At the heart of this site sat a lysine, projecting from a short helix on the SUEL-type lectin domain of Arabidopsis thaliana beta-galactosidase 13. A lysine offers a binder two things: a greasy stem to lie against and a charged tip to pair with.

Here was the target: DDVHLTANLKCSGTKKISAVEFASFGNPNGTCGNFTLGSCNAPVSKKVVEKYCLGKAECVIPVNKSTFEQDKKDSCPKVEKKLAVQVKCG

And here was the starting antibody Fv: VH: EVQLVQSGAEVKKPGESLKISCKGSGYTSGVIIDGWVRQMPGKGLEWMGMIWLGVGSAYYSEKFKVQVTISADKSISTAYLQWSSLKASDTAMYYCAREILREERDEYYWGQGTLVTVSS VL: DIVMTQTPLSLSVTPGQPASISCRSSQSVLNDDGTNHLHWYLQKPGQSPQLLIYEGSNRESGVPDRFSGSGSGTDFTLKISRVEAEDVGVYYCMQDLQPPYTFGQGTKVEIK

Predicted starting complex, target first:
Amino acid sequence: DDVHLTANLKCSGTKKISAVEFASFGNPNGTCGNFTLGSCNAPVSKKVVEKYCLGKAECVIPVNKSTFEQDKKDSCPKVEKKLAVQVKCG
Amino acid sequence: EVQLVQSGAEVKKPGESLKISCKGSGYTSGVIIDGWVRQMPGKGLEWMGMIWLGVGSAYYSEKFKVQVTISADKSISTAYLQWSSLKASDTAMYYCAREILREERDEYYWGQGTLVTVSS
Amino acid sequence: DIVMTQTPLSLSVTPGQPASISCRSSQSVLNDDGTNHLHWYLQKPGQSPQLLIYEGSNRESGVPDRFSGSGSGTDFTLKISRVEAEDVGVYYCMQDLQPPYTFGQGTKVEIK
Repeated sequence: DDVHLTANLKCSGTKKISAVEFASFGNPNGTCGNFTLGSCNAPVSKKVVEKYCLGKAECVIPVNKSTFEQDKKDSCPKVEKKLAVQVKCG
Repeated sequence: EVQLVQSGAEVKKPGESLKISCKGSGYTSGVIIDGWVRQMPGKGLEWMGMIWLGVGSAYYSEKFKVQVTISADKSISTAYLQWSSLKASDTAMYYCAREILREERDEYYWGQGTLVTVSS
Repeated sequence: DIVMTQTPLSLSVTPGQPASISCRSSQSVLNDDGTNHLHWYLQKPGQSPQLLIYEGSNRESGVPDRFSGSGSGTDFTLKISRVEAEDVGVYYCMQDLQPPYTFGQGTKVEIK
């Protein structure tokens, strides 16, 4: 049984995701409303989340290296990676 | 140099299945999204959907969601567009258009097109 | 879905004269990072679409200086300062801010 880590985002009511206010795959700090970058951040994190989520009432983002980091550039090979995302609904 | 090479032209009959391909080469890094664009004879461009090559998940525009399947084989940098049962109205030119997400500038490339003709 | 509307849909231009094509989107294609996700393509007869202008105003490598793009948000313009015979074809605007990506209807440019 495969377990795939995902980030699930959903807007209430009839609203849709209108902006990605923060996105970092790496070692971000903080909690909702107060996220900050850590020392490790996949450079295209925000672009990837935008492609998955903008214009949608809800979106599901696979949280793994295949989604955010491809090819030969791993920003932090020794860091356990996680994803922090904050979106605006409208 | 990035190149997208699509499979060759197809002549089919209604009801037959078809799978066409788009193979990429010449890029070194980035998150890769392969999109498919239809152009019916004498008509404009229509975006059909896309697939994340690294993950293999696909997104379809509503018009095409049940009509085609988009898939990928990341080991050979190839995306596919597939019909289980072709209709005459599927006669069109099909382009792959690949987006590579990068920190500085996103890059966009187009294949040469695959002409699909479906006739009785 | 973001609807892209081009005007005019057809344009007949005397060689050496300017041409202007408008593209309006049903909602803003400006990302909060300040980039417009609006691109202009030319499809010459019998060819694949080729990128002319990316992100509203940036010329793609190899594209002549006579092509320029302007605008932001919902209203964009492609200008050709002096139309040449090789500029004949159909011009499309396209947004890739959010899926489904969408094209304008196309503007056919001809030499008269």

That lysine was K51. I'll number each chain sequentially and mark antibody residues VH or VL, so unmarked residues are the target's. VH I33, VH W52 and VH L101 surrounded K51, while VH E99 and VL D96 formed salt bridges with it and VL Y101 added a hydrogen bond. Every structure and binding effect here came from a computed model of the interface, and none was measured. Each mutant was built on, and compared with, the best design so far, which I'll call the working design.

The first mutant, VH W52F + VL L97F, ranked level with the start. The smaller ring of VH F52 let go of V48 but stayed against K51 and Y52, and VL F97 covered L54 as the leucine had. Much of the packing survived, which may explain the tie.

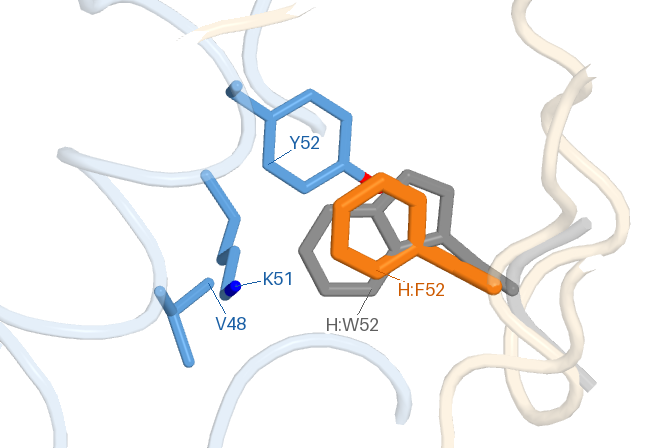
VH W52F beside V48, K51 and Y52, with the old side chain gray, the new one orange and target residues blue. Each close-up shows one of several predicted models, with close polar atoms joined by dashes; only those that persist from model to model count as bonds in the text.

VH G30S + VL D32T left predicted binding about the same. VH S30 hydrogen-bonded to the backbone from E69 to D71. VL T32 traded a salt bridge with K46 for a hydrogen bond, but also removed a negative charge near E50, so gains and losses may have cancelled.

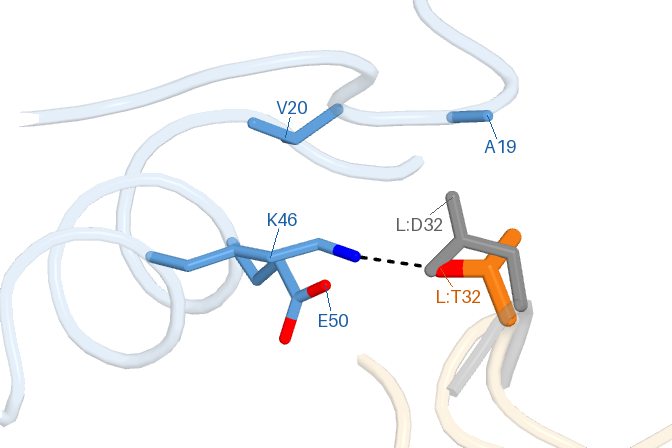
VL D32T with the target's K46 and E50.

VH V31Y + VH S57L was predicted to impair binding severely. VH V31 had nestled among V44, V48 and F68, and of these the tyrosine kept only V48, reaching Q70 instead. VH L57 met Y52, while VH V55 came off S66 and T67. Perhaps the ring was too bulky for the valine's niche, though either mutation could have been responsible.

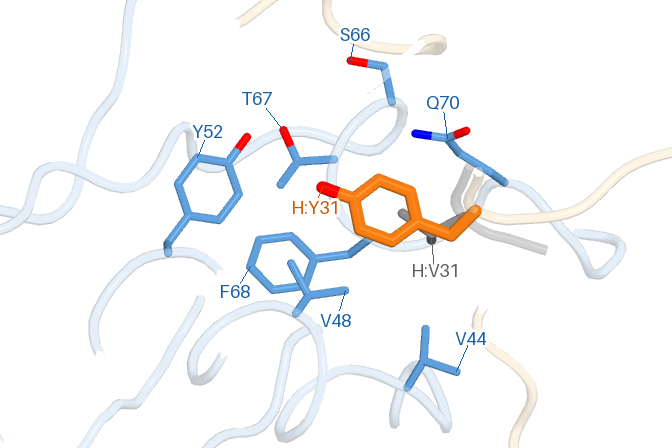
VH V31Y among the target's V44, V48, F68 and Q70.

VH I32S + VL L97R was expected neither to help nor to hurt. VH I32 had only grazed Q70, so the serine probably had little to lose. VL R97 left L54 and hydrogen-bonded to the backbone of S18, which may have compensated.

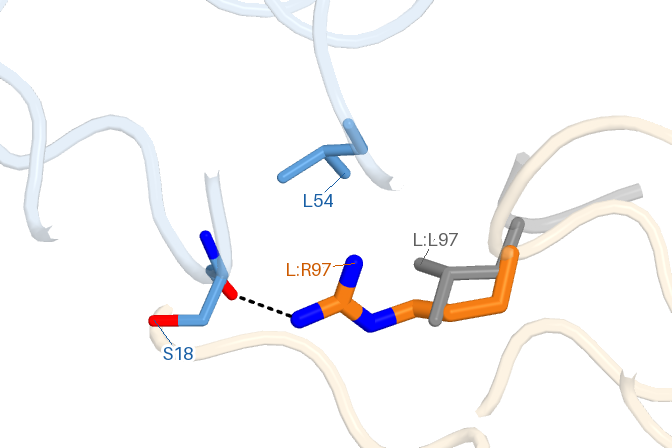
VL L97R with the target's S18 and L54.

VH E99D + VL D32R ranked lower. The shorter VH D99 still paired with K51. VL R32 abandoned K46 for a salt bridge with E21, landing near the positive K88. Meanwhile VL D96 lost its backbone hydrogen bond to K51 and VL L97 slipped off L54, suggesting a poorer seating of VL.

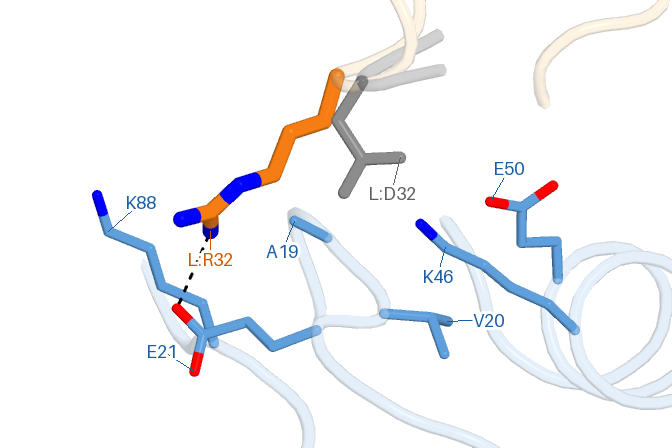
VL D32R with the target's E21, K46, E50 and K88.

VH W52Y + VH S57Y was expected to be a weaker binder, though with some doubt. Both tyrosines leaned on Y52, but VH Y52 exchanged packing against V48 and K51 for a hydrogen bond to the K51 backbone. That may have been a poor substitute for covering the lysine's stem.

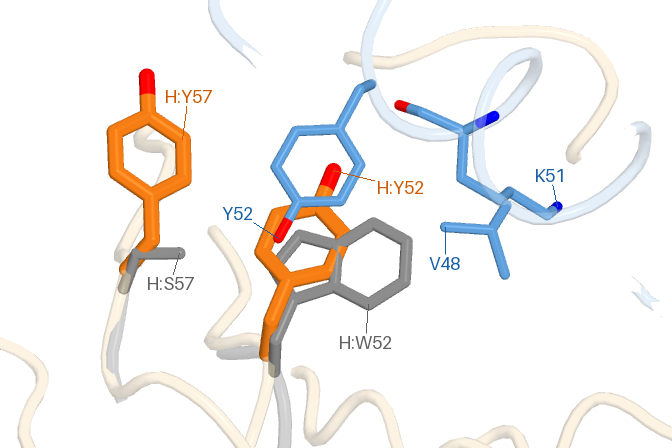
VH W52Y + VH S57Y around the target's V48, K51 and Y52.

For VH Y59W + VL D33K, the prediction was a probable loss of binding. VH W59 still lay against K56, and VL K33, like the aspartate, hardly reached K46. Any cost may have arisen elsewhere, since VH I33 parted from K51, VL N31 lost its bond to E50 and VL L97 left L54.

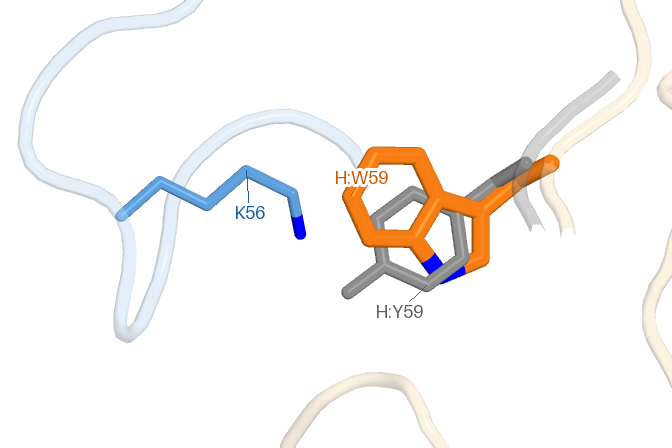
VH Y59W next to the target's K56.

VH M50D + VH W52Y was predicted to destabilize the complex. VH M50 had brushed K51, but the aspartate found no lasting partner on the target, and an unpaired charge can be costly to shield from water. VH Y52 did rest against K51 this time, yet V48 was again released, and VH I33 lost K51 as VH V31 lost F68.

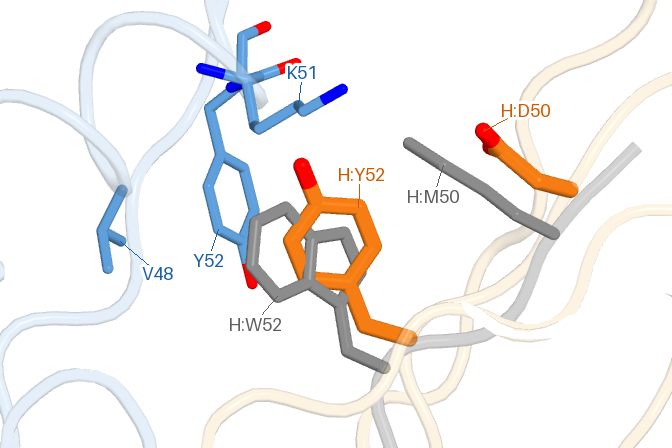
VH M50D + VH W52Y near the target's V48, K51 and Y52.

VH W52F + VH G54R ranked higher and became the working design. VH F52 held K51 and Y52, VH S57 settled against Y52, and VH R54 only skimmed S66. The same phenylalanine had tied earlier with another partner, and these contacts did not explain the difference.

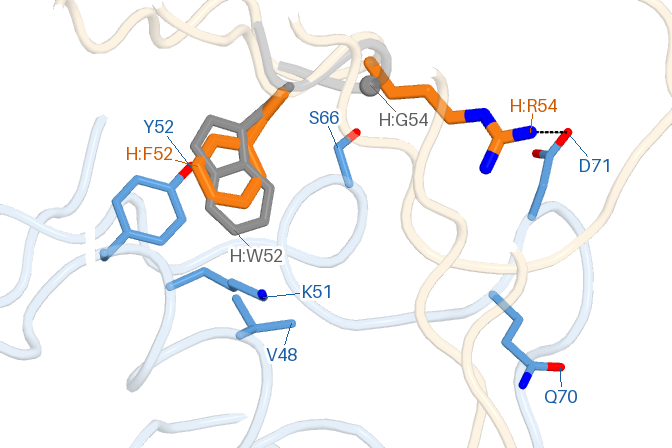
VH W52F + VH G54R with the target's K51, Y52, S66 and Q70.

With VH Y27N + VH R54K, the ranking hardly moved. VH N27 gave up the tyrosine's contact with K72, while VH K54 lay along Q70 and bonded to its backbone. It looked like an even trade along one target loop.

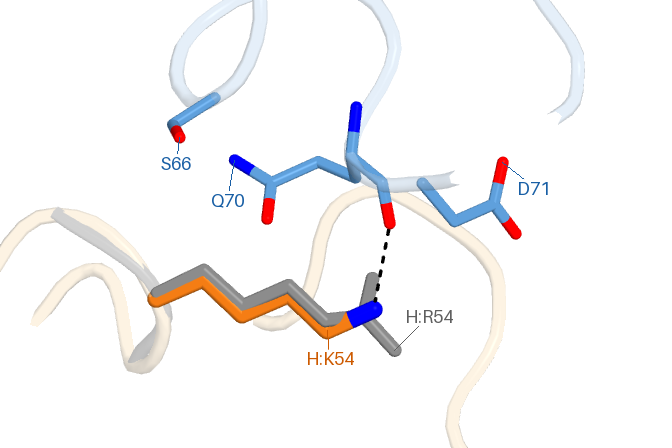
VH R54K beside the target's S66, Q70 and D71.

VH R54N + VL D33Y was expected to bind about as well as the working design. VH N54 hydrogen-bonded to Q70, and VL Y33 spread over K46 and E50 and bonded to the V20 backbone. Its neighbor VL D32 lost the salt bridge with K46, possibly offsetting those additions.

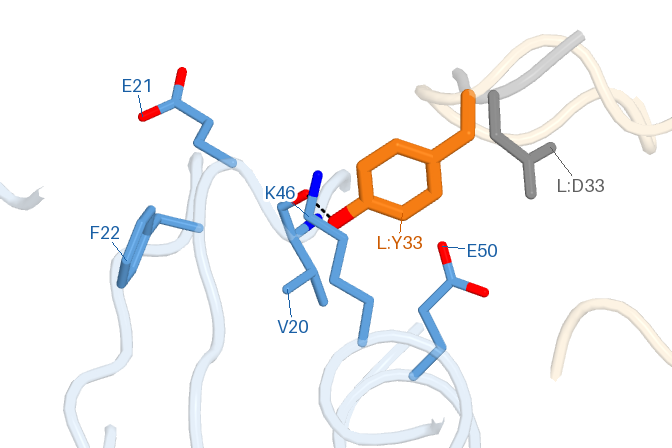
VL D33Y with the target's V20, K46 and E50.

VH I33E + VL N31H ranked far lower. VH E33 added a salt bridge to K51 and VL H31 kept the hydrogen bond to E50, but VH L101 came away from K47 and V48, and VH V31 from V48. Since K51 already had acidic company, replacing part of its nonpolar wall with more charge may have disturbed the packing, although the histidine could have contributed.

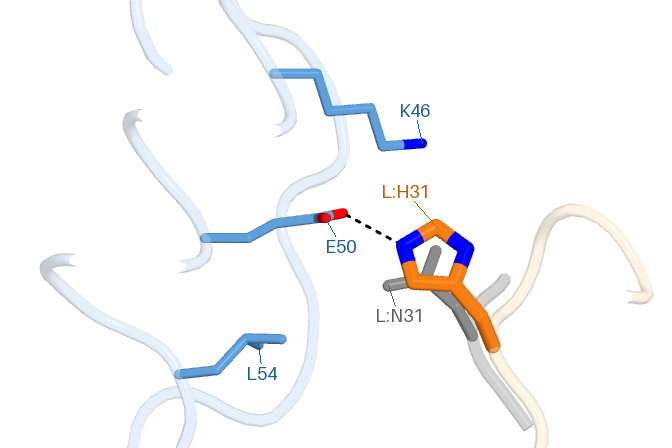
VL N31H with the target's K46, E50 and L54.

VH S57T + VH R102T was predicted to improve binding slightly, and both mutations were carried forward. VH T57 stayed on Y52, and VH T102 preserved a hydrogen bond to K47 that used the antibody's backbone and so needed no arginine. VH E104 gained its own backbone bond to K47, a plausible source of the small advance.

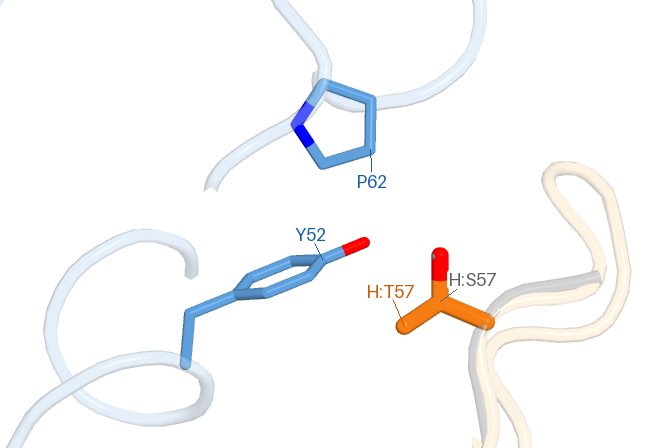
VH S57T near the target's Y52 and P62.

VH G30Y + VL D96Q made no real difference to predicted binding. VH Y30 stretched across Q70, D71 and K72, but VH V31 left V48 and F68, perhaps trading one patch for another. VL Q96 retained the backbone hydrogen bond to K51.

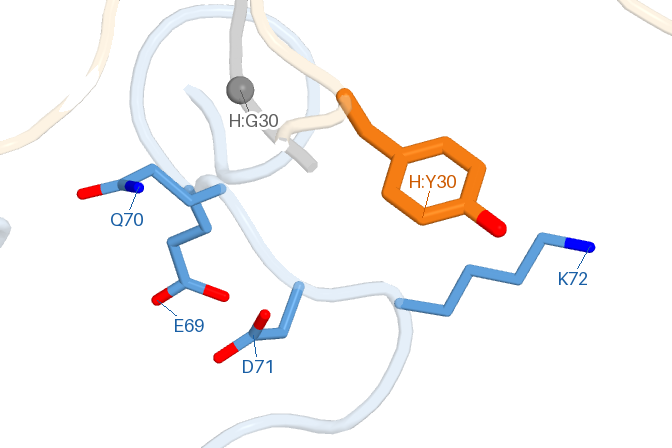
VH G30Y alongside the target's E69, Q70, D71 and K72.

VH G30T + VH R54S was expected to hurt. In the current working design, VH R54 was modelled in salt bridges with E69 and D71, though close to K72. The serine bonded to the S66 backbone instead, VH T30 met Q70, and VH T57 lost Y52. Lost charge was a doubtful explanation, because neutral VH N54 had been tolerated.

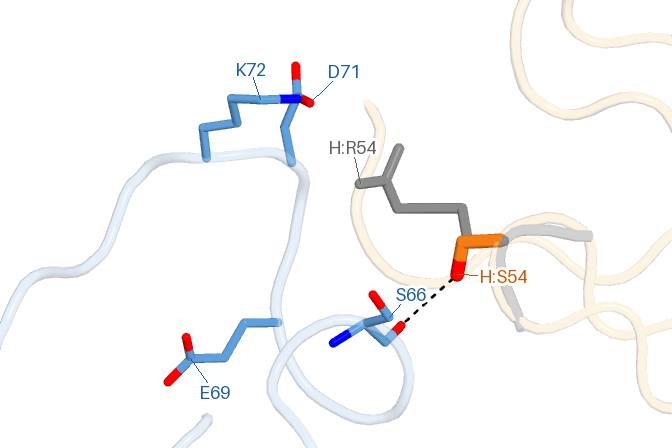
VH R54S with the target's S66, E69, D71 and K72.

VH R54G + VL P99L ranked alongside the working design. Glycine surrendered those same salt bridges, and VL L99 made only glancing contact with K51 and K56. The arginine thus seemed dispensable here, perhaps because VH S29 picked up D71 and VH V31 reached V44 and Q70.

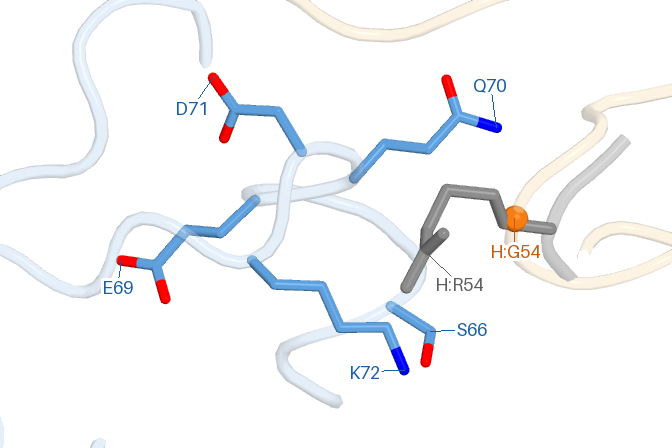
VH R54G with the target's S66, E69, Q70 and D71.

VH E107L + VL P99R was predicted to stabilize the complex, and the pair was kept. Where the proline had scarcely met the target, VL R99 hydrogen-bonded to the backbones of K51 and Y52. It also lay against K56 despite their like charges, bonding to it through its own backbone. Arginine suits the exposed carbonyls near a helix end, which may explain the gain. Neither VH E107 nor VH L107 had steady target contact, but an indirect contribution remained possible.

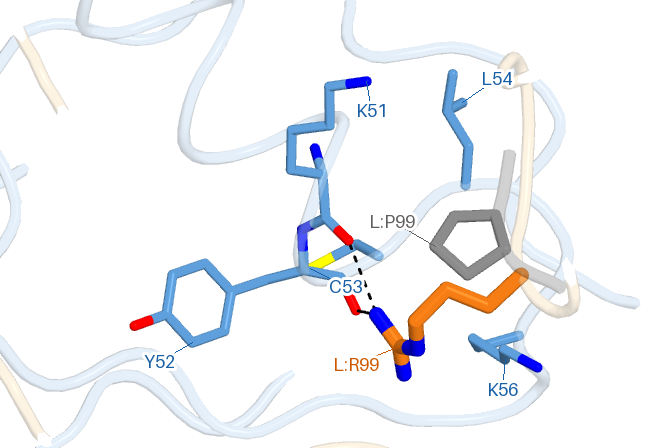
VL P99R with the target's K51, Y52, L54 and K56.

That mutant was the best overall and ranked far higher than the start. It carried VH W52F + VH G54R + VH S57T + VH R102T + VH E107L + VL P99R.

Its sequence was: VH: EVQLVQSGAEVKKPGESLKISCKGSGYTSGVIIDGWVRQMPGKGLEWMGMIFLRVGTAYYSEKFKVQVTISADKSISTAYLQWSSLKASDTAMYYCAREILTEERDLYYWGQGTLVTVSS VL: DIVMTQTPLSLSVTPGQPASISCRSSQSVLNDDGTNHLHWYLQKPGQSPQLLIYEGSNRESGVPDRFSGSGSGTDFTLKISRVEAEDVGVYYCMQDLQRPYTFGQGTKVEIK

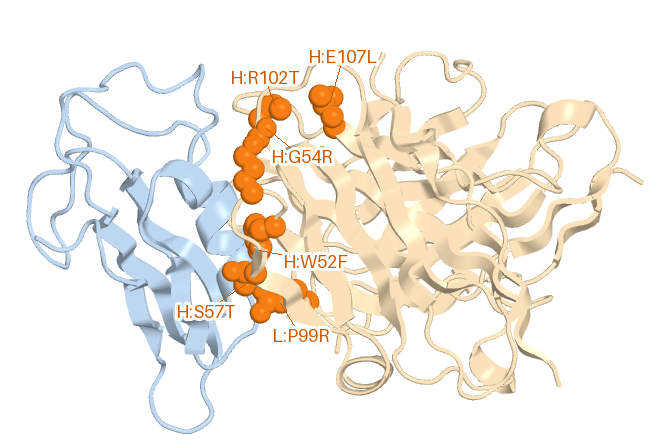
The final complex, with the target pale blue, the antibody pale orange and side chains that differ from the start as orange spheres.

So what did this target want? The predictions favored designs that enclosed K51, with nonpolar VH I33, VH F52 and VH L101 around its stem, and acidic VH E99, acidic VL D96 and the hydroxyl of VL Y101 as polar partners. Around that core, the best design kept compact VH V31 on V48 and F68, VL L97 on L54, and the acids VH D106 and VL D32 opposite K47 and K46. Arginine at VL 99, reaching the target's backbone, was favored too, though every mutation came in a pair and none earned sole credit.

The predictions went against mutants with a large ring at VH 31, a new acid at VH 33 or VH 50, or arginine at VL 32, and probably against tyrosine at VH 52. Extra contacts along E69 to K72 generally brought little. Above all, they favored preserving the nonpolar packing on the helix and adding hydrogen bonds around it.